The target is a cysteine rich repeat-containing protein from Gammaproteobacteria.

Target sequence: MQLAKTATKILCTSLLSFGLIACSGHDPVPESKCGEVVKHAQKVLGAMAPSAGELMSQCKAADDSARGCVMAATKKGALAQCL

Starting nanobody, numbered sequentially along the chain: QVQLQESGGGLVQAGGSLRLSCAASGNGIIINLMGWYRQAPGKERELVASIFRSGITYYADSVKGRFTISRDNAKNTVYLQMNSLKPEDTAVYYCAAVVSYITPGGGIIYTDYDYWGQGTQVTVSS

Predicted complex (target, then binder):
């Protein structure tokens, strides 16, 4: 999976001129991808990571933007800020 | 540099309660994630409870309903209220945090560093 290539597909529209949705350079990620999101969060958070079950519950409850924030993060601090 | 100071451990009879505190100190820091981890002799360290800056919490199954994690963002402090303690809860409890820094320009530097306290002993006698 070439996530870096898919991250460039997000187009900011004029609707974002309200400043309500920041263009952070990440794709929204649907709930169906929560298996991948949880694996990524565990990898990045390392020893600090909650269990897969707890992360899955939070992933399913999150919106697409929050899941995208997590998938784009490569540092513990950045990922934790998404949540 | 970031320092974590734990307090509140000790010896307690089964069924009793303890409250752990962990204060984080450092210049220009944001605490993104704080948590409590424990290690009993001969066992691997395990997550007990954690709390994100947003207030979202996570608990190990073994402590759900008995332990409550909370934080005071203004004091950079996390608390673990431990009720209905069991001998199986005996361990060294470590506070840990993921920290970001605020730059002079008002930006944020996200790190990969997790900081750990020295640990506090909790002993639950039967």
């Amino acid at each position: 999976m070439q996530l870096a290539k898919t991250a460039t597909k997000i187009l900011c529209t004029s609707l974002l001129s309200f400043g309500l949705i920041a263009c952070s350079g990440h794709d929204p990620v649907p709930e169906s991808k929560c298996g991948e999101v949880v694996k990524h969060a565990q990898k990045v958070l390392g020893a600090m990571a909650p269990s897969a079950g707890e992360l899955m519950s939070q992933c399913k409850a999150a919106d697409d933007s929050a899941r995208g924030c997590v998938m784009a993060a490569t540092k513990k601090g950045a990922l934790a800020q998404c949540l | 540099q970031v320092q974590l100071q734990e307090s509140g451990g000790g010896l307690v009879q089964a069924g009793g309660s303890l409250r752990l505190s962990c204060a984080a100190s450092g210049n220009g820091i944001i605490i993104n994630l704080m948590g409590w981890y424990r290690q009993a002799p001969g066992k691997e360290r395990e997550l007990v409870a954690s709390i994100f800056r947003s207030g979202i919490t996570y608990y190990a199954d073994s402590v759900k309903g008995r332990f409550t994690i909370s934080r005071d963002n203004a004091k950079n402090t996390v608390y673990l209220q431990m009720n209905s303690l069991k001998p199986e809860d005996t361990a060294v409890y470590y506070c840990a945090a993921v920290v970001s820094y605020i730059t002079p320009g008002g930006g944020i530097i996200y790190t990969d560093y997790d900081y750990w306290g020295q640990g506090t002993q909790v002993t639950v006698s039967s």

All structures and binding effects described here are predicted by computation, not measured.

## Candidate 1

F52Y/Y110N alters the binder's CDR2 Phe52, which rests on the target's Ala80 and Leu83, and CDR3 Tyr110, which covers the target's Gly77, Ala78 and Gln81. The candidate ranks about level with the start, which remains the running best. Tyr52 keeps the same partners, while Asn110 hydrogen-bonds to Gln81, perhaps offsetting the lost ring.

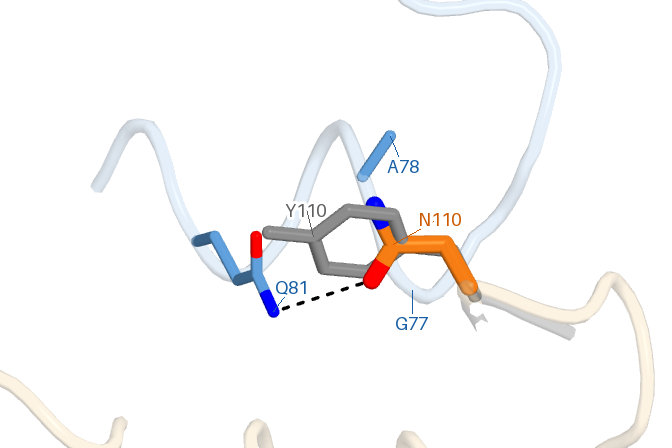
Y110N beside target Gly77, Ala78 and Gln81, with the old side chain gray, the new one orange and target residues blue. The close-ups each come from a single predicted structure, whose polar contacts are dashed; the text counts only contacts that most of the models share.

## Candidate 2

F52Y/S54I/V98I/D114Y revisits Phe52 and replaces CDR2 Ser54, hydrogen-bonded to the target's Leu83 backbone. In CDR3, Val98 and Asp114 both touch target Met48, with Val98 also against target Lys76 and Asp114 salt-bridged to it. This set underperforms in silico. No reliable pose emerges, so any explanation is tentative, but tyrosine cannot supply the charge that pairs with Lys76.

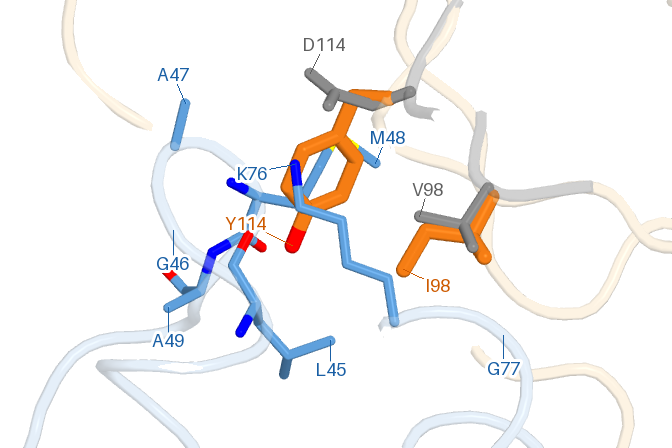
D114Y and V98I laid onto the earlier design's pose, near target Met48 and Lys76.

## Candidate 3

S54T/Y58A/Y59L/D112E changes Ser54 along with CDR2 Tyr58, which spans the target's Pro50, Glu54, Leu55 and Gln58. Neighboring Tyr59 grazes target Glu54, and CDR3 Asp112 touches target Lys75 and hydrogen-bonds to the backbone of Lys76. The result ranks lower than the start. Thr54 keeps its bond, Glu112 does not, and Ala58 reaches only Pro50 and Glu54. Uncovering the target's helical Leu55 and Gln58 is a plausible cost.

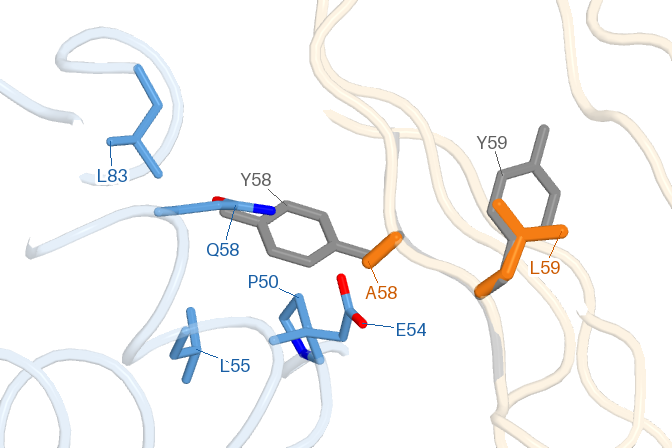
Y58A and Y59L facing target Pro50, Glu54, Leu55 and Gln58.

## Candidate 4

S54G/Y58F/T111S trims Ser54 beside target Leu83, Tyr58 over the target's Pro50 to Gln58 patch, and CDR3 Thr111, whose backbone bonds to that of target Gly77. It outperforms the start in silico and becomes the running best. Gly54 pairs with Leu83 through the backbone, Ser111 keeps its bond, Phe58 retains the tyrosine's partners, and the binder's Phe52 now reaches target Leu45. The smaller residues may allow closer seating, though no single substitution can be credited.

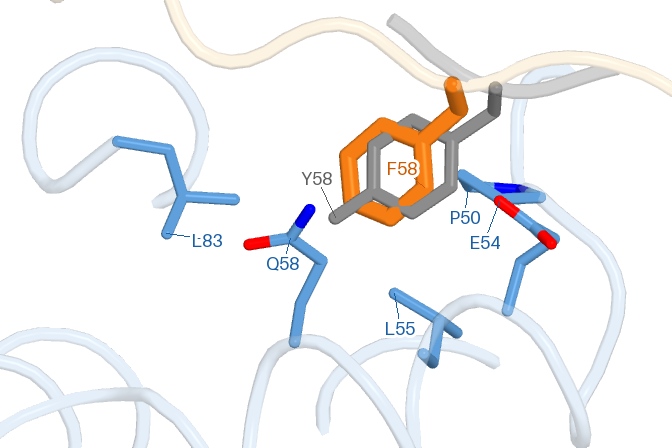
Y58F with target Pro50, Glu54, Leu55, Gln58 and Leu83.

## Candidate 5

G54M/F58E replaces the binder's glycine at target Leu83 and its ring over target Pro50, Glu54, Leu55 and Gln58. The pair ranks far worse than the running best and yields no trustworthy pose. Methionine may crowd the backbone contact, and glutamate would bring a negative charge to a partly nonpolar patch already holding Glu54.

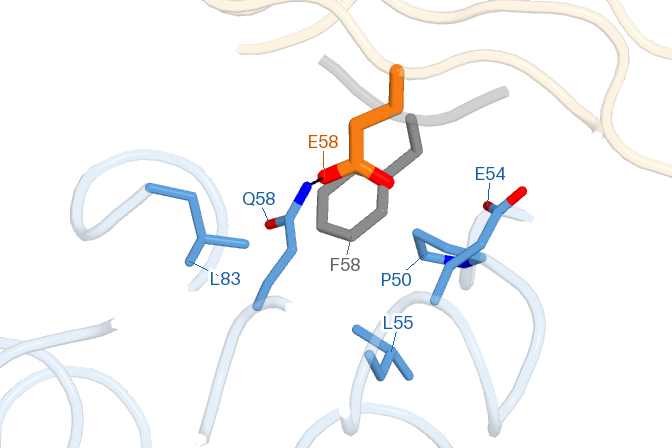
F58E near target Pro50, Glu54, Leu55 and Gln58.

## Candidate 6

In N32F/D112T, the binder gives up CDR1 Asn32, which touches target Gly77 and hydrogen-bonds to Gln81, and Asp112, next to target Lys75 and Lys76. The ranking is essentially unchanged, and the running best stays. Phe32 lies across Gly77, Ala80 and Gln81, while Thr112 touches only Lys75. The added packing may balance the lost hydrogen bonds, which include binder Gly54's link to target Leu83.

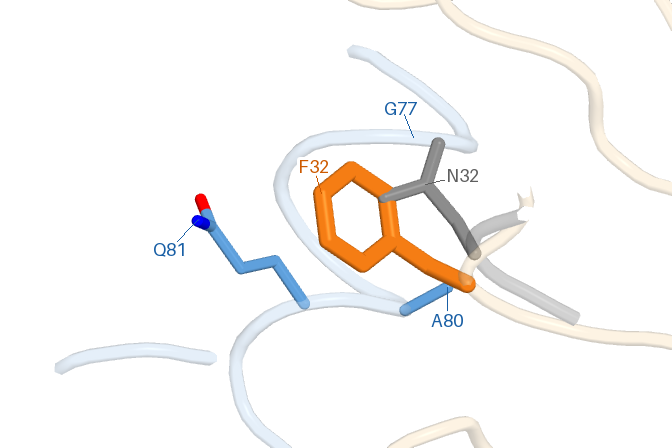
N32F with target Gly77, Ala80 and Gln81.

## Candidate 7

T57V/D112T pairs the same substitution of Asp112 with one at CDR2 Thr57, which only brushes target Gln58. This candidate effectively ties with the running best and is not kept. Val57 stays peripheral, and Thr112 again retains only target Lys75. Asp112's bond to the target's Lys76 backbone therefore appears dispensable.

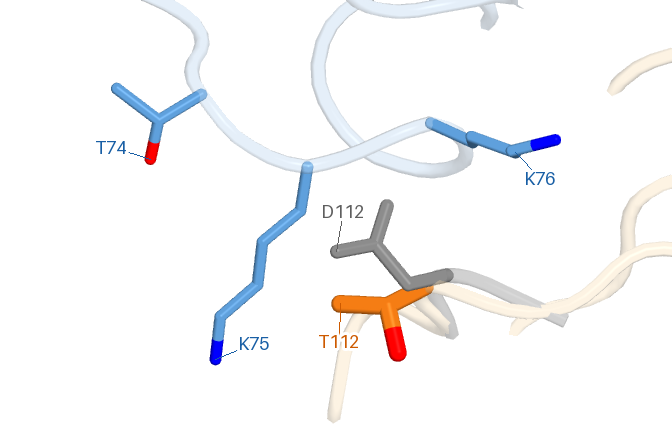
D112T beside target Thr74, Lys75 and Lys76.

## Candidate 8

I56F/A96W enlarges CDR2 Ile56, which contacts target Gln58 and Leu83, and CDR3 Ala96, which meets target Met48. It underperforms by a wide margin in silico. Phe56 loses Gln58. Trp96 touches Met48, but the binder's Leu33 and framework Tyr37 no longer do, and Tyr37's hydrogen bond moves from the backbone of Met48 to that of target Ala47. The tryptophan probably crowds the pocket that holds the methionine.

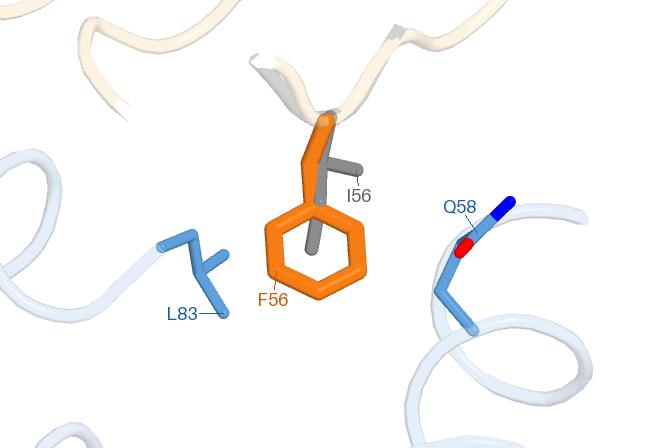
I56F with target Gln58 and Leu83.

## Candidate 9

N32D/F58H changes the binder's Asn32, hydrogen-bonded to target Gln81, and Phe58, spread over the target's Pro50 to Gln58 patch. Its rank falls far below the running best. Asp32 preserves the Gln81 bond, whereas His58 loses target Leu55 and Gln58. A smaller, more polar ring seems ill suited to this surface, although the new charge at 32 could also contribute.

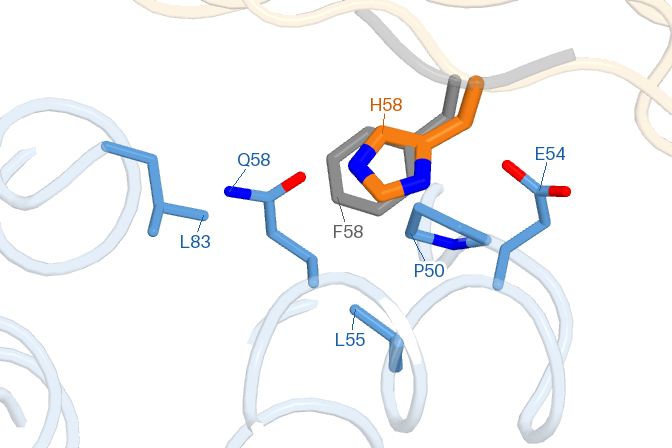
F58H facing target Pro50, Glu54, Leu55 and Gln58.

## Candidate 10

S111K/D112Y replaces adjacent CDR3 residues, Ser111 with its backbone bond to target Gly77 and Asp112 beside target Lys75 and Lys76. The candidate ranks worse. Both hydrogen bonds disappear, Lys111 merely skims the target, and Tyr112 keeps only Lys75. Adding a positive charge while removing a negative one is likely unfavorable next to these lysines.

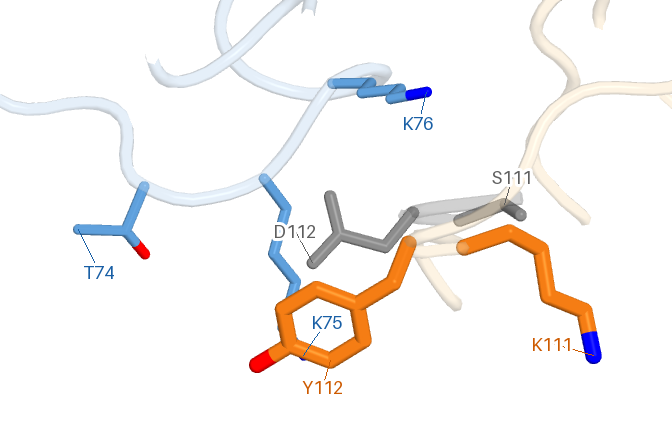
D112Y and S111K near target Thr74, Lys75 and Lys76.

## Candidate 11

T57S/F58L/S111Y alters the binder's marginal Thr57 near target Gln58, Phe58 on the Pro50 to Gln58 patch, and Ser111 at target Gly77. It ranks much lower than the running best. Leu58 misses target Leu55, and the backbone bonds from binder positions 111 and 54 to target Gly77 and Leu83 are gone. Leucine is nonpolar but may lack the breadth of a flat ring.

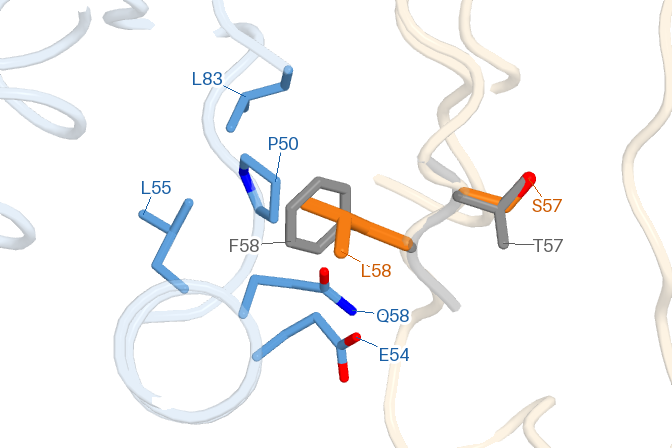
F58L and T57S with target Pro50, Glu54, Leu55 and Gln58.

## Candidate 12

I56L/F58Y/S100A/S111T changes Ile56, against target Gln58 and Leu83, and CDR3 Ser100, at the fringe of target Gly77. It also reverts Phe58 on its patch and Ser111 at Gly77. In silico, it underperforms heavily. Leu56 and Thr111 keep their contacts and Ala100 has no stable partner, while Tyr58 loses target Leu55 and Gln58. The binder's Tyr37 and Gly54 also lose hydrogen bonds. Tyrosine covered the whole patch in the starting design, so its new surroundings, perhaps Leu56, probably matter.

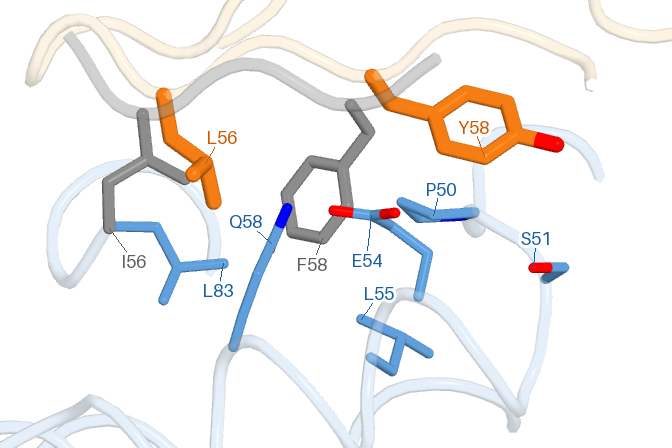
F58Y and I56L with target Pro50, Glu54, Leu55, Gln58 and Leu83.

## Candidate 13

Y110V/D114E shrinks the binder's Tyr110, over target Gly77, Ala78 and Gln81, and lengthens Asp114, which touches target Met48 and pairs with Lys76. The pair ranks higher and takes over as the running best. Val110 still covers Gly77 and Ala78, Glu114 keeps the salt bridge, and the binder's Asp112 now forms another with Lys76. That extra charge pairing may explain the gain, but neither substitution is tested alone.

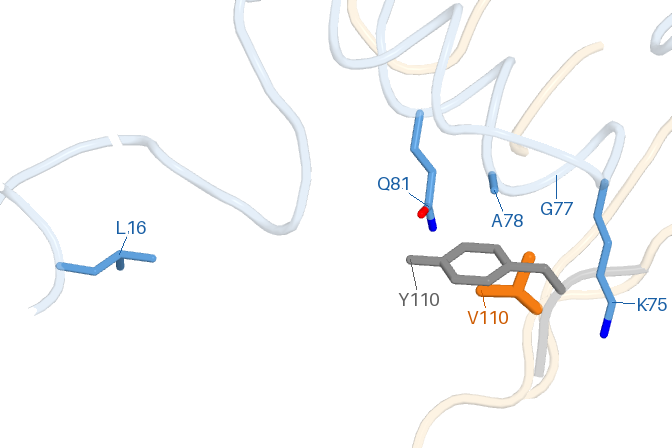
Y110V near target Gly77, Ala78 and Gln81.

## Candidate 14

G55Y/V110H/S111Y puts rings at CDR2 Gly55, which scarcely meets target Leu83, at Val110 on target Gly77 and Ala78, and at Ser111, bonded to Gly77. It ranks below the running best. Tyr55 adds little contact, His110 hydrogen-bonds to target Gln81, and Tyr111 keeps the backbone bond. The binder's Phe52 and Arg53 lose target Leu45 and Gln81 respectively, but these mixed changes offer no clear explanation.

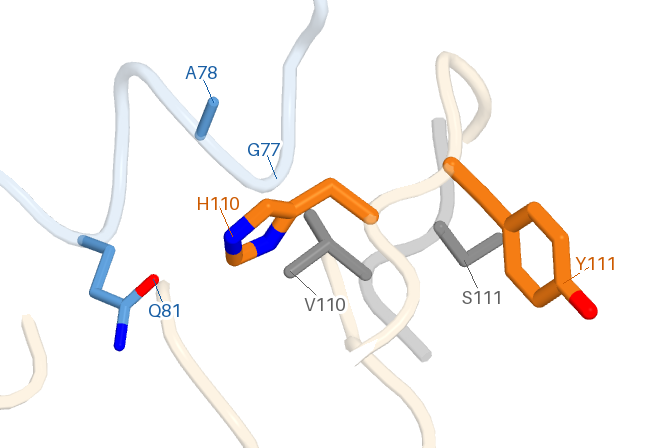
V110H and S111Y beside target Gly77, Ala78 and Gln81.

## Candidate 15

I56L/F58Y/E114D changes Ile56 and Phe58, which both now contact target Gln58 and Leu83, and Glu114, which lies against target Met48 and Lys76. The ranking is far worse. Leu56 lacks the isoleucine's backbone bond to Leu83, and Tyr58 again reaches only target Pro50 and Glu54. Asp114 keeps its salt bridge but leaves Met48, and binder Lys64 and Asp112 lose their bridges. The resemblance to candidate 12 points to I56L/F58Y as the likely cause.

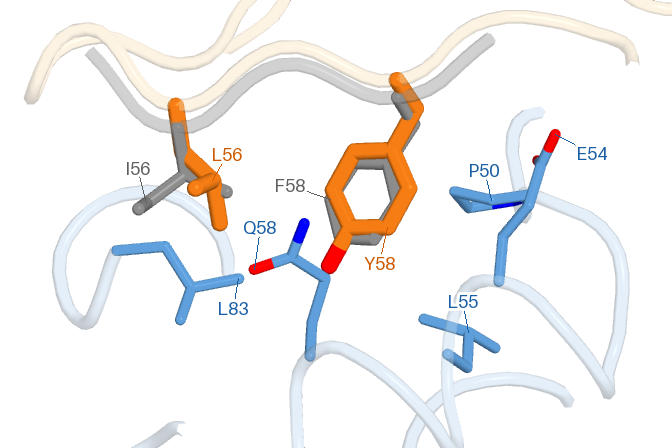
F58Y and I56L facing target Pro50, Glu54, Leu55, Gln58 and Leu83.

## Candidate 16

F52Y/R53I/V98L/E114D alters the binder's Phe52, on target Leu45, Ala80 and Leu83, and CDR2 Arg53, on target Gln81. It also changes Val98 and Glu114, both at target Met48 and Lys76. This combination outperforms the running best in silico and replaces it. Tyr52 gives up Leu45, Ile53 and Leu98 keep their predecessors' partners, and Asp114 holds Met48 and the salt bridge. The hydrogen bond to target Gly77 passes from binder Ser111 to Asp112, which loses its own bridge. Better nonpolar fit at 53 and 98 is one possible reason, though the contacts do not settle it.

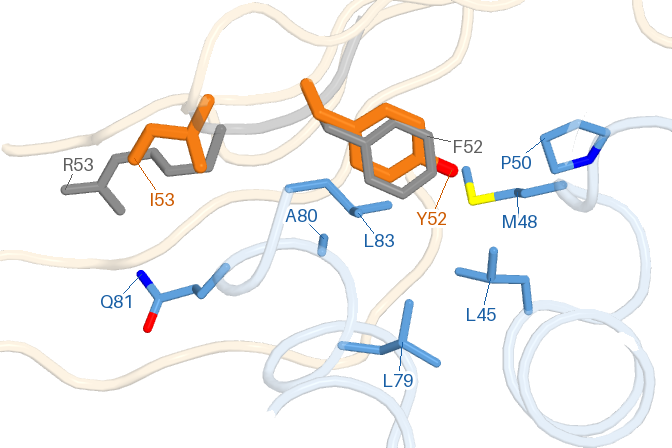
F52Y and R53I near target Leu45, Ala80, Gln81 and Leu83.

## Candidate 17

Y52F/G54A/D112Y replaces the binder's Tyr52 on target Ala80 and Leu83, Gly54 at the Leu83 backbone, and Asp112, which touches target Lys75 and bonds to Gly77. The candidate ranks far lower and is set aside. Phe52 and Ala54 keep their contacts, but binder Ile56 loses its backbone bond to Leu83 and Phe58 loses touch with it. Tyr112 only grazes Lys75. Even a methyl group at 54 may displace Leu83, and the bulk at 112 may add to the cost.

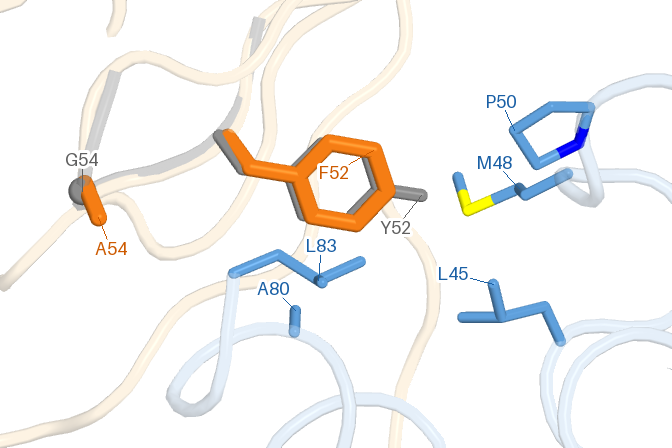
Y52F and G54A near target Leu45, Ala80 and Leu83.

## What the predictions favor

Candidate 16 is the best design overall. It carries F52Y/R53I/S54G/Y58F/V98L/Y110V/T111S relative to the start, ranks far higher, and has a confidently predicted interface.

Final sequence: QVQLQESGGGLVQAGGSLRLSCAASGNGIIINLMGWYRQAPGKERELVASIYIGGITFYADSVKGRFTISRDNAKNTVYLQMNSLKPEDTAVYYCAALVSYITPGGGIIVSDYDYWGQGTQVTVSS

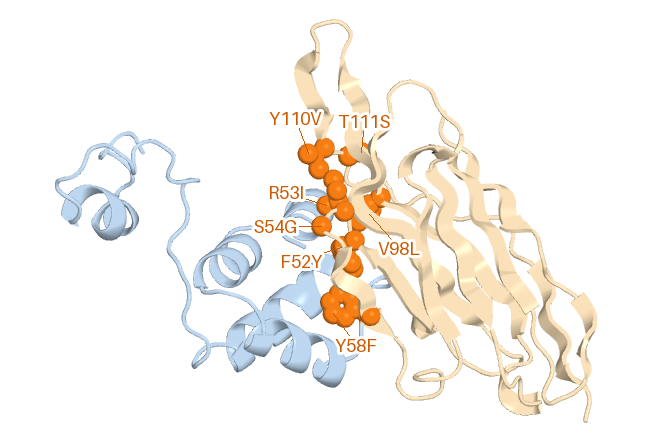
The final complex, with the target pale blue, the binder pale orange and side chains that differ from the start as orange spheres.

The predictions favor a broad nonpolar ring, phenylalanine, at binder position 58 to cover the target's Pro50, Glu54, Leu55 and Gln58, with framework Lys64 pairing with Glu54. Target Leu83 is best met by an aromatic residue at 52, glycine at 54 and isoleucine at 56, the last two bonding through their backbones.

Target Met48 sits among the binder's Leu33, Tyr37, Leu98 and Trp116, with Tyr37 bonded to its backbone and position 96 kept small. An acidic residue at binder position 114, either aspartate or glutamate, pairs with target Lys76. Along the target's Gly77 to Gln81 helix, the preferred binder residues are Asn32, Ile53 and a compact Val110, with small residues at 111 and 112.

Designs rank lower when they carry small, polar or aliphatic replacements for the ring at 58, the I56L/F58Y pair, a side chain larger than the original serine or even an alanine at 54, or bulk at 96, 111 or 112. Every substitution is tested in combination, so these preferences remain inferences.